# Side-chain replacements in a minibinder against a Clostridium ArpU regulator

The target was an ArpU family phage transcriptional regulator from Clostridium.

Target sequence: MEYVNEAREYLTIYSDLEISKKNLEEQIDTIKAELKLLKNEQQVFNNDFTFNKAFKLKKLENNLKSTKKAIIEISGALNKLSEYEKNILVFYYINGLRNKVLYKELKCSERKFYEDKAYVIRKFAIELFHIMAIA

Starting minibinder: NPSPGERETGQLIVDLHELAVKKALRTGKRDDKQHALGMYFLAADPLPRDDPTYIRILAQIKDVFA

All structures and binding outcomes described here were computed, not measured.

## Round 1: L16→K + L42→F

With L16→K + L42→F, predicted binding was far weaker than for the starting design, which remained the running best. In binder helix 1, L16 had rested against target L35 and K39, while L42 in helix 2 met target F51, A54, F55 and K58. The variant could not be placed reliably on the target. A lysine beside target K39 might be repelled, but this round could not separate the replacements.

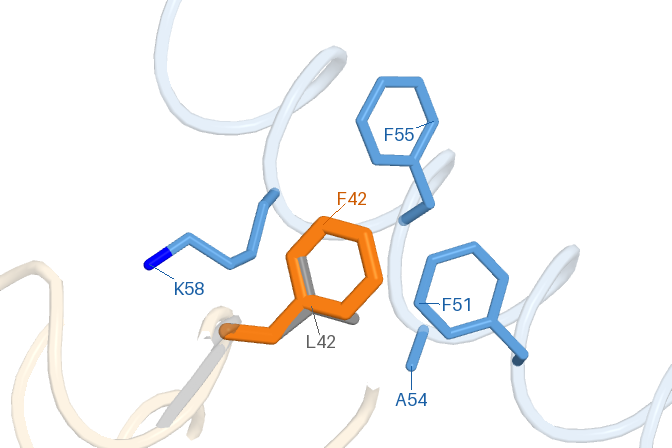
L42→F near target F51, A54, F55 and K58, with the variant overlaid on the earlier pose, the old side chain gray, the new one orange and target residues blue. Only one of the repeated predictions is pictured each time, with dashes for its possible hydrogen bonds; the description keeps to bonds found in a majority of the models.

## Round 2: E6→R

E6→R, in binder helix 1, was predicted to be severely damaging. The glutamate had only grazed target E61 and K65, and the arginine variant gave no trustworthy pose. Reversing the charge near K65 may have been costly, though such light contact hardly explained so large an effect.

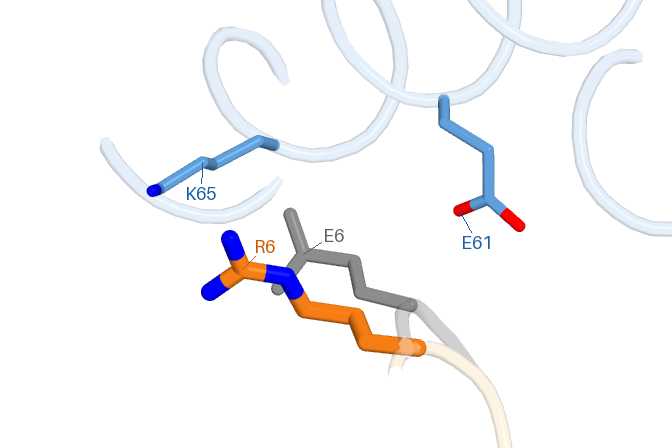
E6→R near target E61 and K65, with the variant overlaid on the earlier pose.

## Round 3: K62→R

The conservative replacement K62→R in binder helix 3 was computed to be unfavorable. Neither side chain engaged the target consistently, so the contacts offered no explanation.

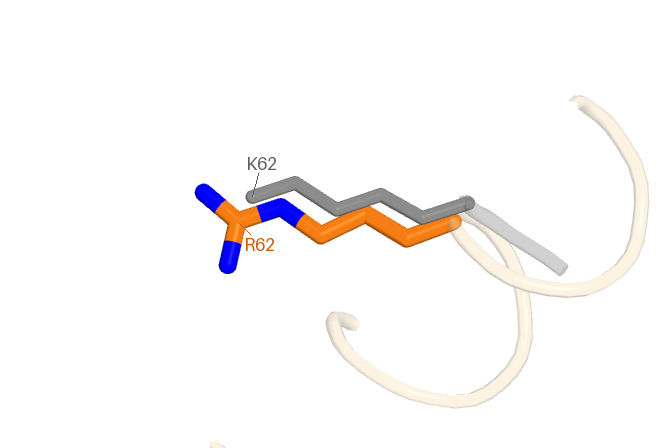
K62→R, with no target residue near enough to show.

## Round 4: L42→F

With L42→F alone, the modelled interface deteriorated. Phenylalanine kept the leucine's contacts with target F51, A54 and F55 and the backbone hydrogen bond to target K58. However, it no longer packed against K58, and binder D45 lost its salt bridge to that lysine. The ring probably suited the patch in chemistry but less well in shape.

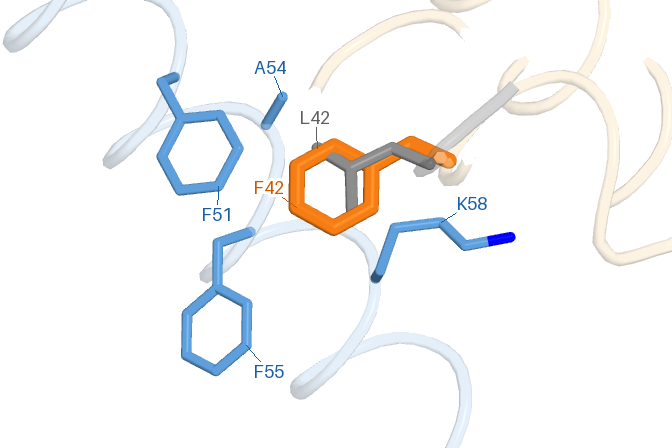
L42→F beside target F51, A54, F55 and K58.

## Round 5: L16→N

The L16→N variant was expected to be a much weaker binder. Leucine had lain against target L35 and K39, whereas asparagine found no lasting partner and the binder adopted a different pose. This suggested that nonpolar packing here helped seat helix 1, a job for which a short, polar amide is poorly suited.

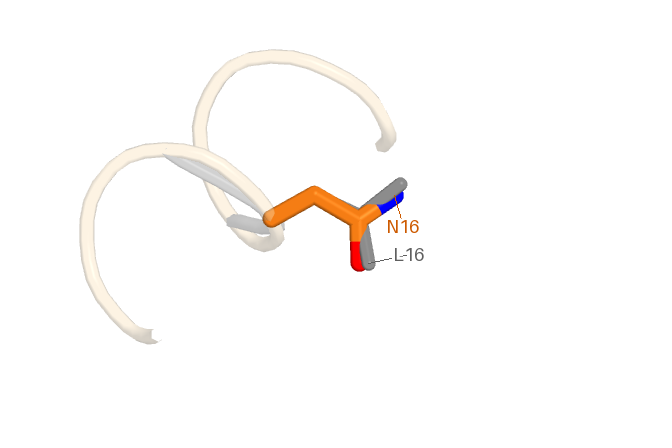
L16→N, with the old binder overlaid on the new pose and no target residue near enough to show.

## Round 6: Y40→F

Y40→F was predicted to be advantageous, and this variant became the running best. The replacement removed a hydroxyl from binder helix 2, but neither ring made persistent contact with the target, leaving the gain unexplained by the interface.

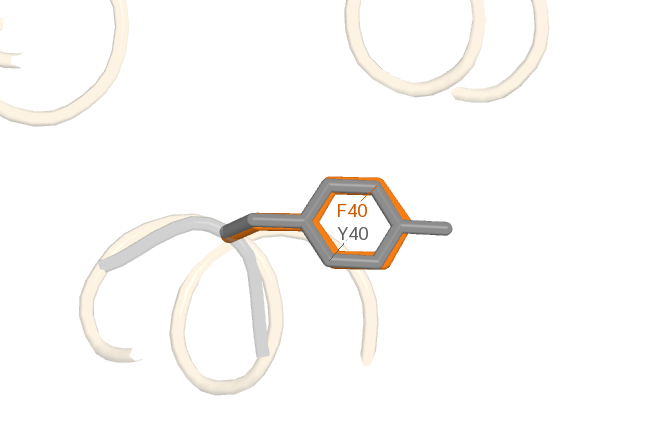
Y40→F, with no target residue close by.

## Round 7: I13→V + H35→D

On the Y40→F background, I13→V + H35→D was computed to be strongly unfavorable. Binder I13 had leaned on target K58, while the smaller valine only brushed target A54. In helix 2, binder H35 had hydrogen-bonded to the backbone of target N47 and packed against N47, T50 and F51; aspartate scarcely reached N47.

Binder K23 and D32 also lost their hydrogen bonds to N47, and binder D45 its salt bridge to K58, although binder M39 gained contact with T50. Both shorter side chains gave up packing, so either could have contributed.

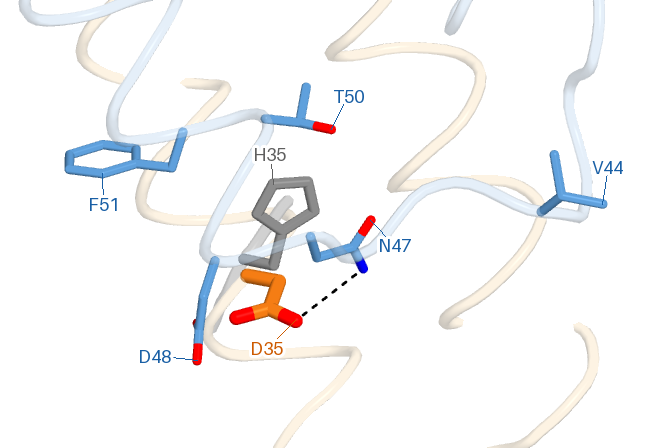
H35→D among target V44, N47, D48, T50 and F51.

## Round 8: L12→T

The modelled interface deteriorated sharply with L12→T. This leucine in binder helix 1 had spanned target K32, L35 and K36, but threonine reached only L35. Binder G5 lost its backbone hydrogen bond to K32 and binder E8 its salt bridge to K36, and a new bridge from binder E6 to target K65 did not compensate. Threonine was probably too short and polar to cover the hydrocarbon stems of the lysines.

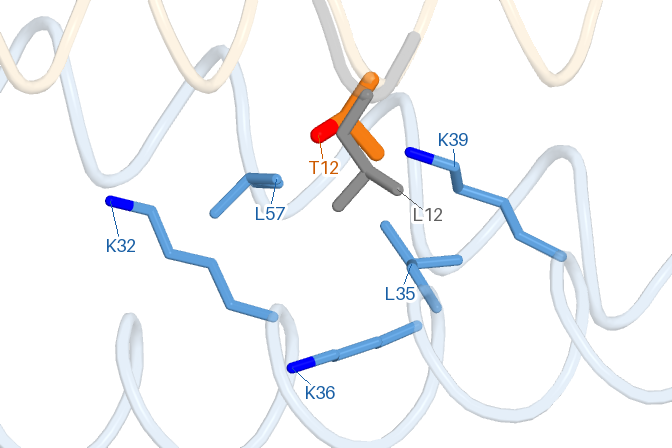
L12→T beside target K32, L35, K36, K39 and L57.

## Round 9: D32→E

D32→E was predicted to be tolerated, with no clear gain, and was not kept. The longer carboxylate on binder helix 2 still hydrogen-bonded to target N47. Binder K23 and H35 lost their hydrogen bonds to that residue, which suggested that this polar network had some slack.

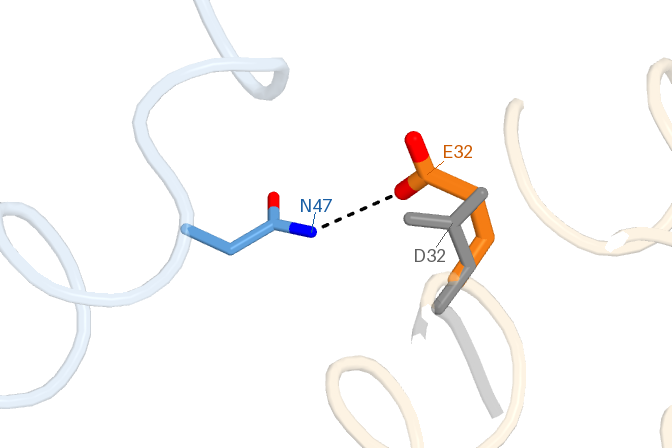
D32→E beside target N47.

## Round 10: H17→Y + H35→F

Predicted binding was stronger with H17→Y + H35→F, and both joined Y40→F in the running best. Binder position 17, in helix 1, had no stable target contact before or after. At position 35, phenylalanine gave up the histidine's hydrogen bond but kept the packing against target N47, T50 and F51 and added V44. Binder L12 also gained target K39, and binder L16 gained target L38. Broader nonpolar contact plausibly outweighed the lost bond, though neither replacement was tested alone.

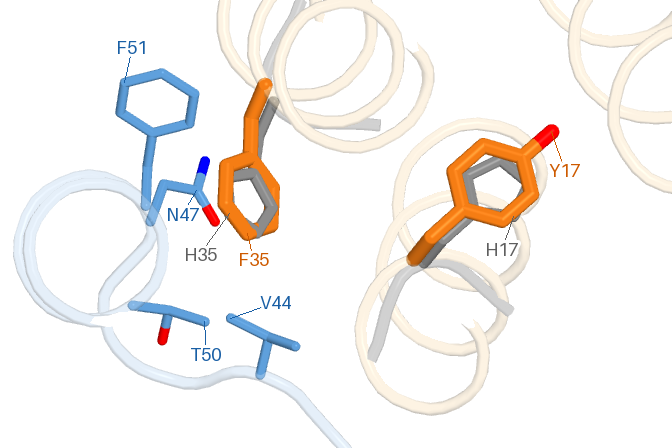
H17→Y + H35→F, shown with target V44, N47, T50 and F51.

## Round 11: L19→Y + F35→A

The pair L19→Y + F35→A was predicted to be highly damaging. In binder helix 1, L19 had touched target Q42; tyrosine lay against target K39, Q42 and F45 and hydrogen-bonded to Q42 and the K39 backbone. Alanine at binder position 35, however, kept only target N47, abandoning V44, T50 and F51.

The contacts newly gained by binder L12 and L16 also disappeared, as did a hydrogen bond from binder K23 to the V44 backbone, while some packing appeared elsewhere. Losing the ring seemed the likelier cause, but the tyrosine may also have shifted the fit.

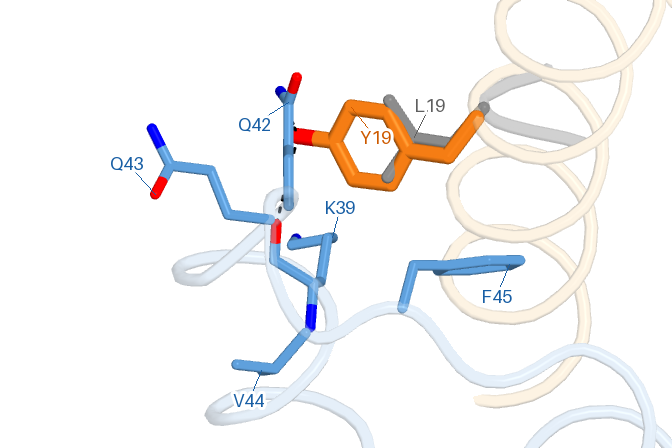
L19→Y among target K39, Q42, Q43, V44 and F45.

## Round 12: G10→N + F41→E

With G10→N + F41→E the modelled interface improved, and both were carried into the running best. Glycine in binder helix 1 had made no regular target contact, whereas asparagine hydrogen-bonded to target K58. Binder position 41, in helix 2, stayed out of steady contact, and binder L16 lost target L38. The new hydrogen bond was an attractive explanation, but an indirect contribution from the glutamate could not be excluded.

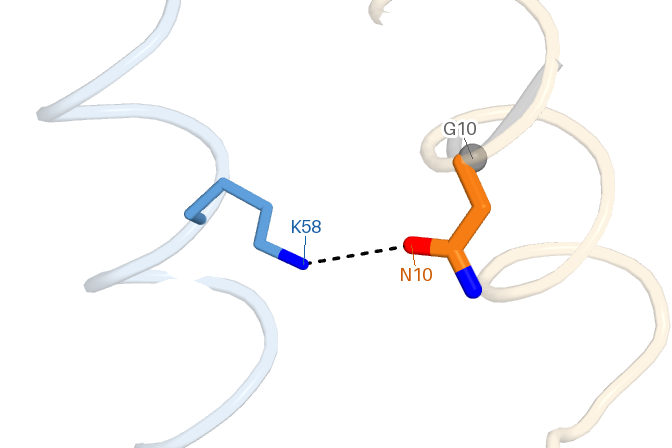
G10→N beside target K58.

## Round 13: L16→P + L42→I

The design carrying L16→P + L42→I was expected to be a far weaker binder. Isoleucine preserved the packing against target F51, A54 and F55, but proline left target L35 and K39 for T50. Other contacts rearranged, with binder L12, L19 and K23 losing interactions with target K39, Q42 and V44, respectively. Proline lacks the backbone NH that a helix uses for hydrogen bonding and may have distorted helix 1, although its effect was not isolated.

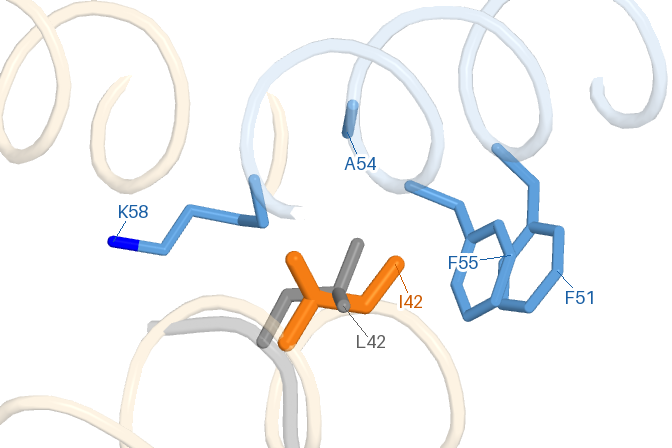
L42→I beside target F51, A54, F55 and K58.

## Round 14: L12→F

L12→F weakened predicted binding. The binder's leucine had fitted among target K32, L35, K36 and K39, but phenylalanine retained only K39, and binder E8 lost its salt bridge to K36. Taken with the threonine result, this implied that the site preferred leucine's size and shape as well as its hydrophobicity.

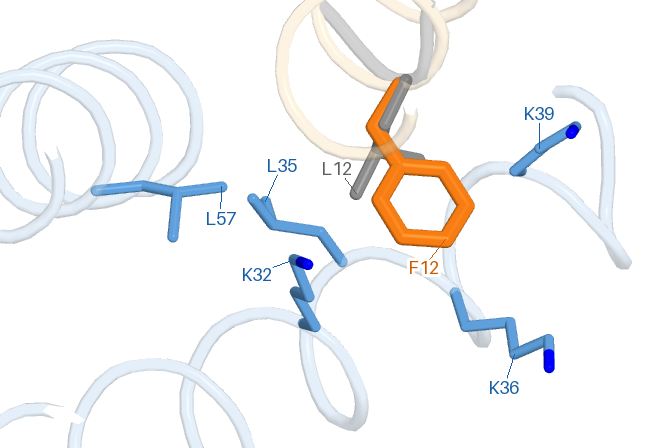
L12→F beside target K32, L35, K36, K39 and L57.

## Round 15: D63→E

D63→E was computed to be roughly neutral, and the running best stood. Neither acid at this position in binder helix 3 had a regular target partner, and the charge was unchanged.

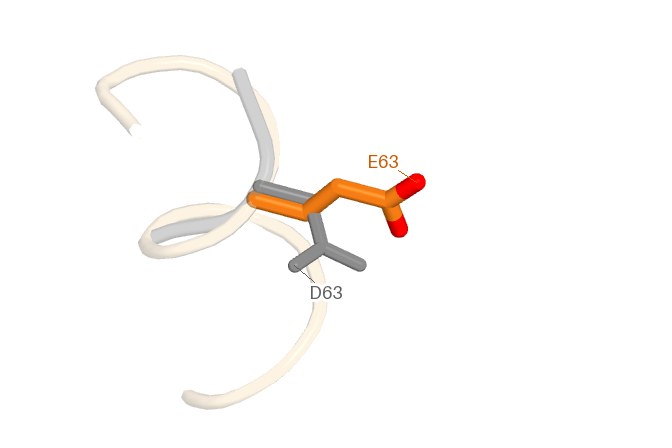
D63→E, with no target residue near enough to show.

## Round 16: E8→W

Predicted binding was much weaker after E8→W. The glutamate in binder helix 1 had formed salt bridges with target K32 and K36. Tryptophan lay against those lysines but could not pair with their charges. Binder L12 lost contact with both, and the bridge from binder D45 to target K58 also broke. The indole apparently sacrificed charge pairing and disturbed its neighbor's packing.

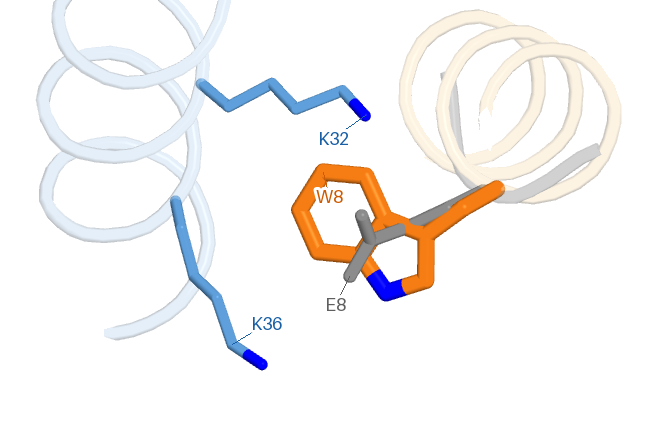
E8→W beside target K32 and K36.

## The final design: G10→N + H17→Y + H35→F + Y40→F + F41→E

The best design overall came from round 12. It was expected to be a far stronger binder than the starting design, and its interface was modelled with confidence.

Final sequence: NPSPGERETNQLIVDLYELAVKKALRTGKRDDKQFALGMFELAADPLPRDDPTYIRILAQIKDVFA

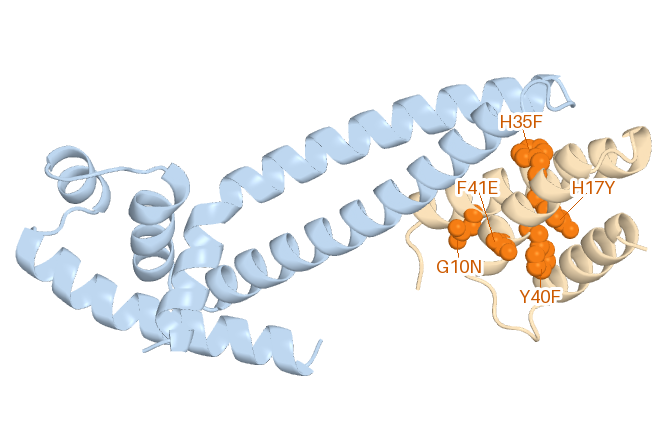
The final complex, with the target pale blue, the binder pale orange and side chains that differ from the start as orange spheres.

## What this target wants from a binder

Along binder helix 1, the predictions favored leucines at 12 and 16, set against target L35 and the neighboring lysine stems, and an acid at 8 to pair with target K32 and K36. Binder E6, D15 and D45 likewise paired with target K65, K39 and K58, respectively, though D15 and D45 were never varied. In helix 2, the preferred design placed F35 against target V44, N47, T50 and F51, and L42 against target F51, A54 and F55, with binder M39 alongside. Binder N10 added a hydrogen bond to K58, but support for both N10 and F35 came only from paired replacements.

The predictions disfavored threonine or phenylalanine at binder position 12, asparagine at 16, tryptophan at 8, arginine at 6 and phenylalanine at 42. Pairs that put lysine or proline at 16, or a small side chain at 35, also fared badly. Overall, they favored closely fitting nonpolar side chains bordered by acidic and polar partners for the target's lysines.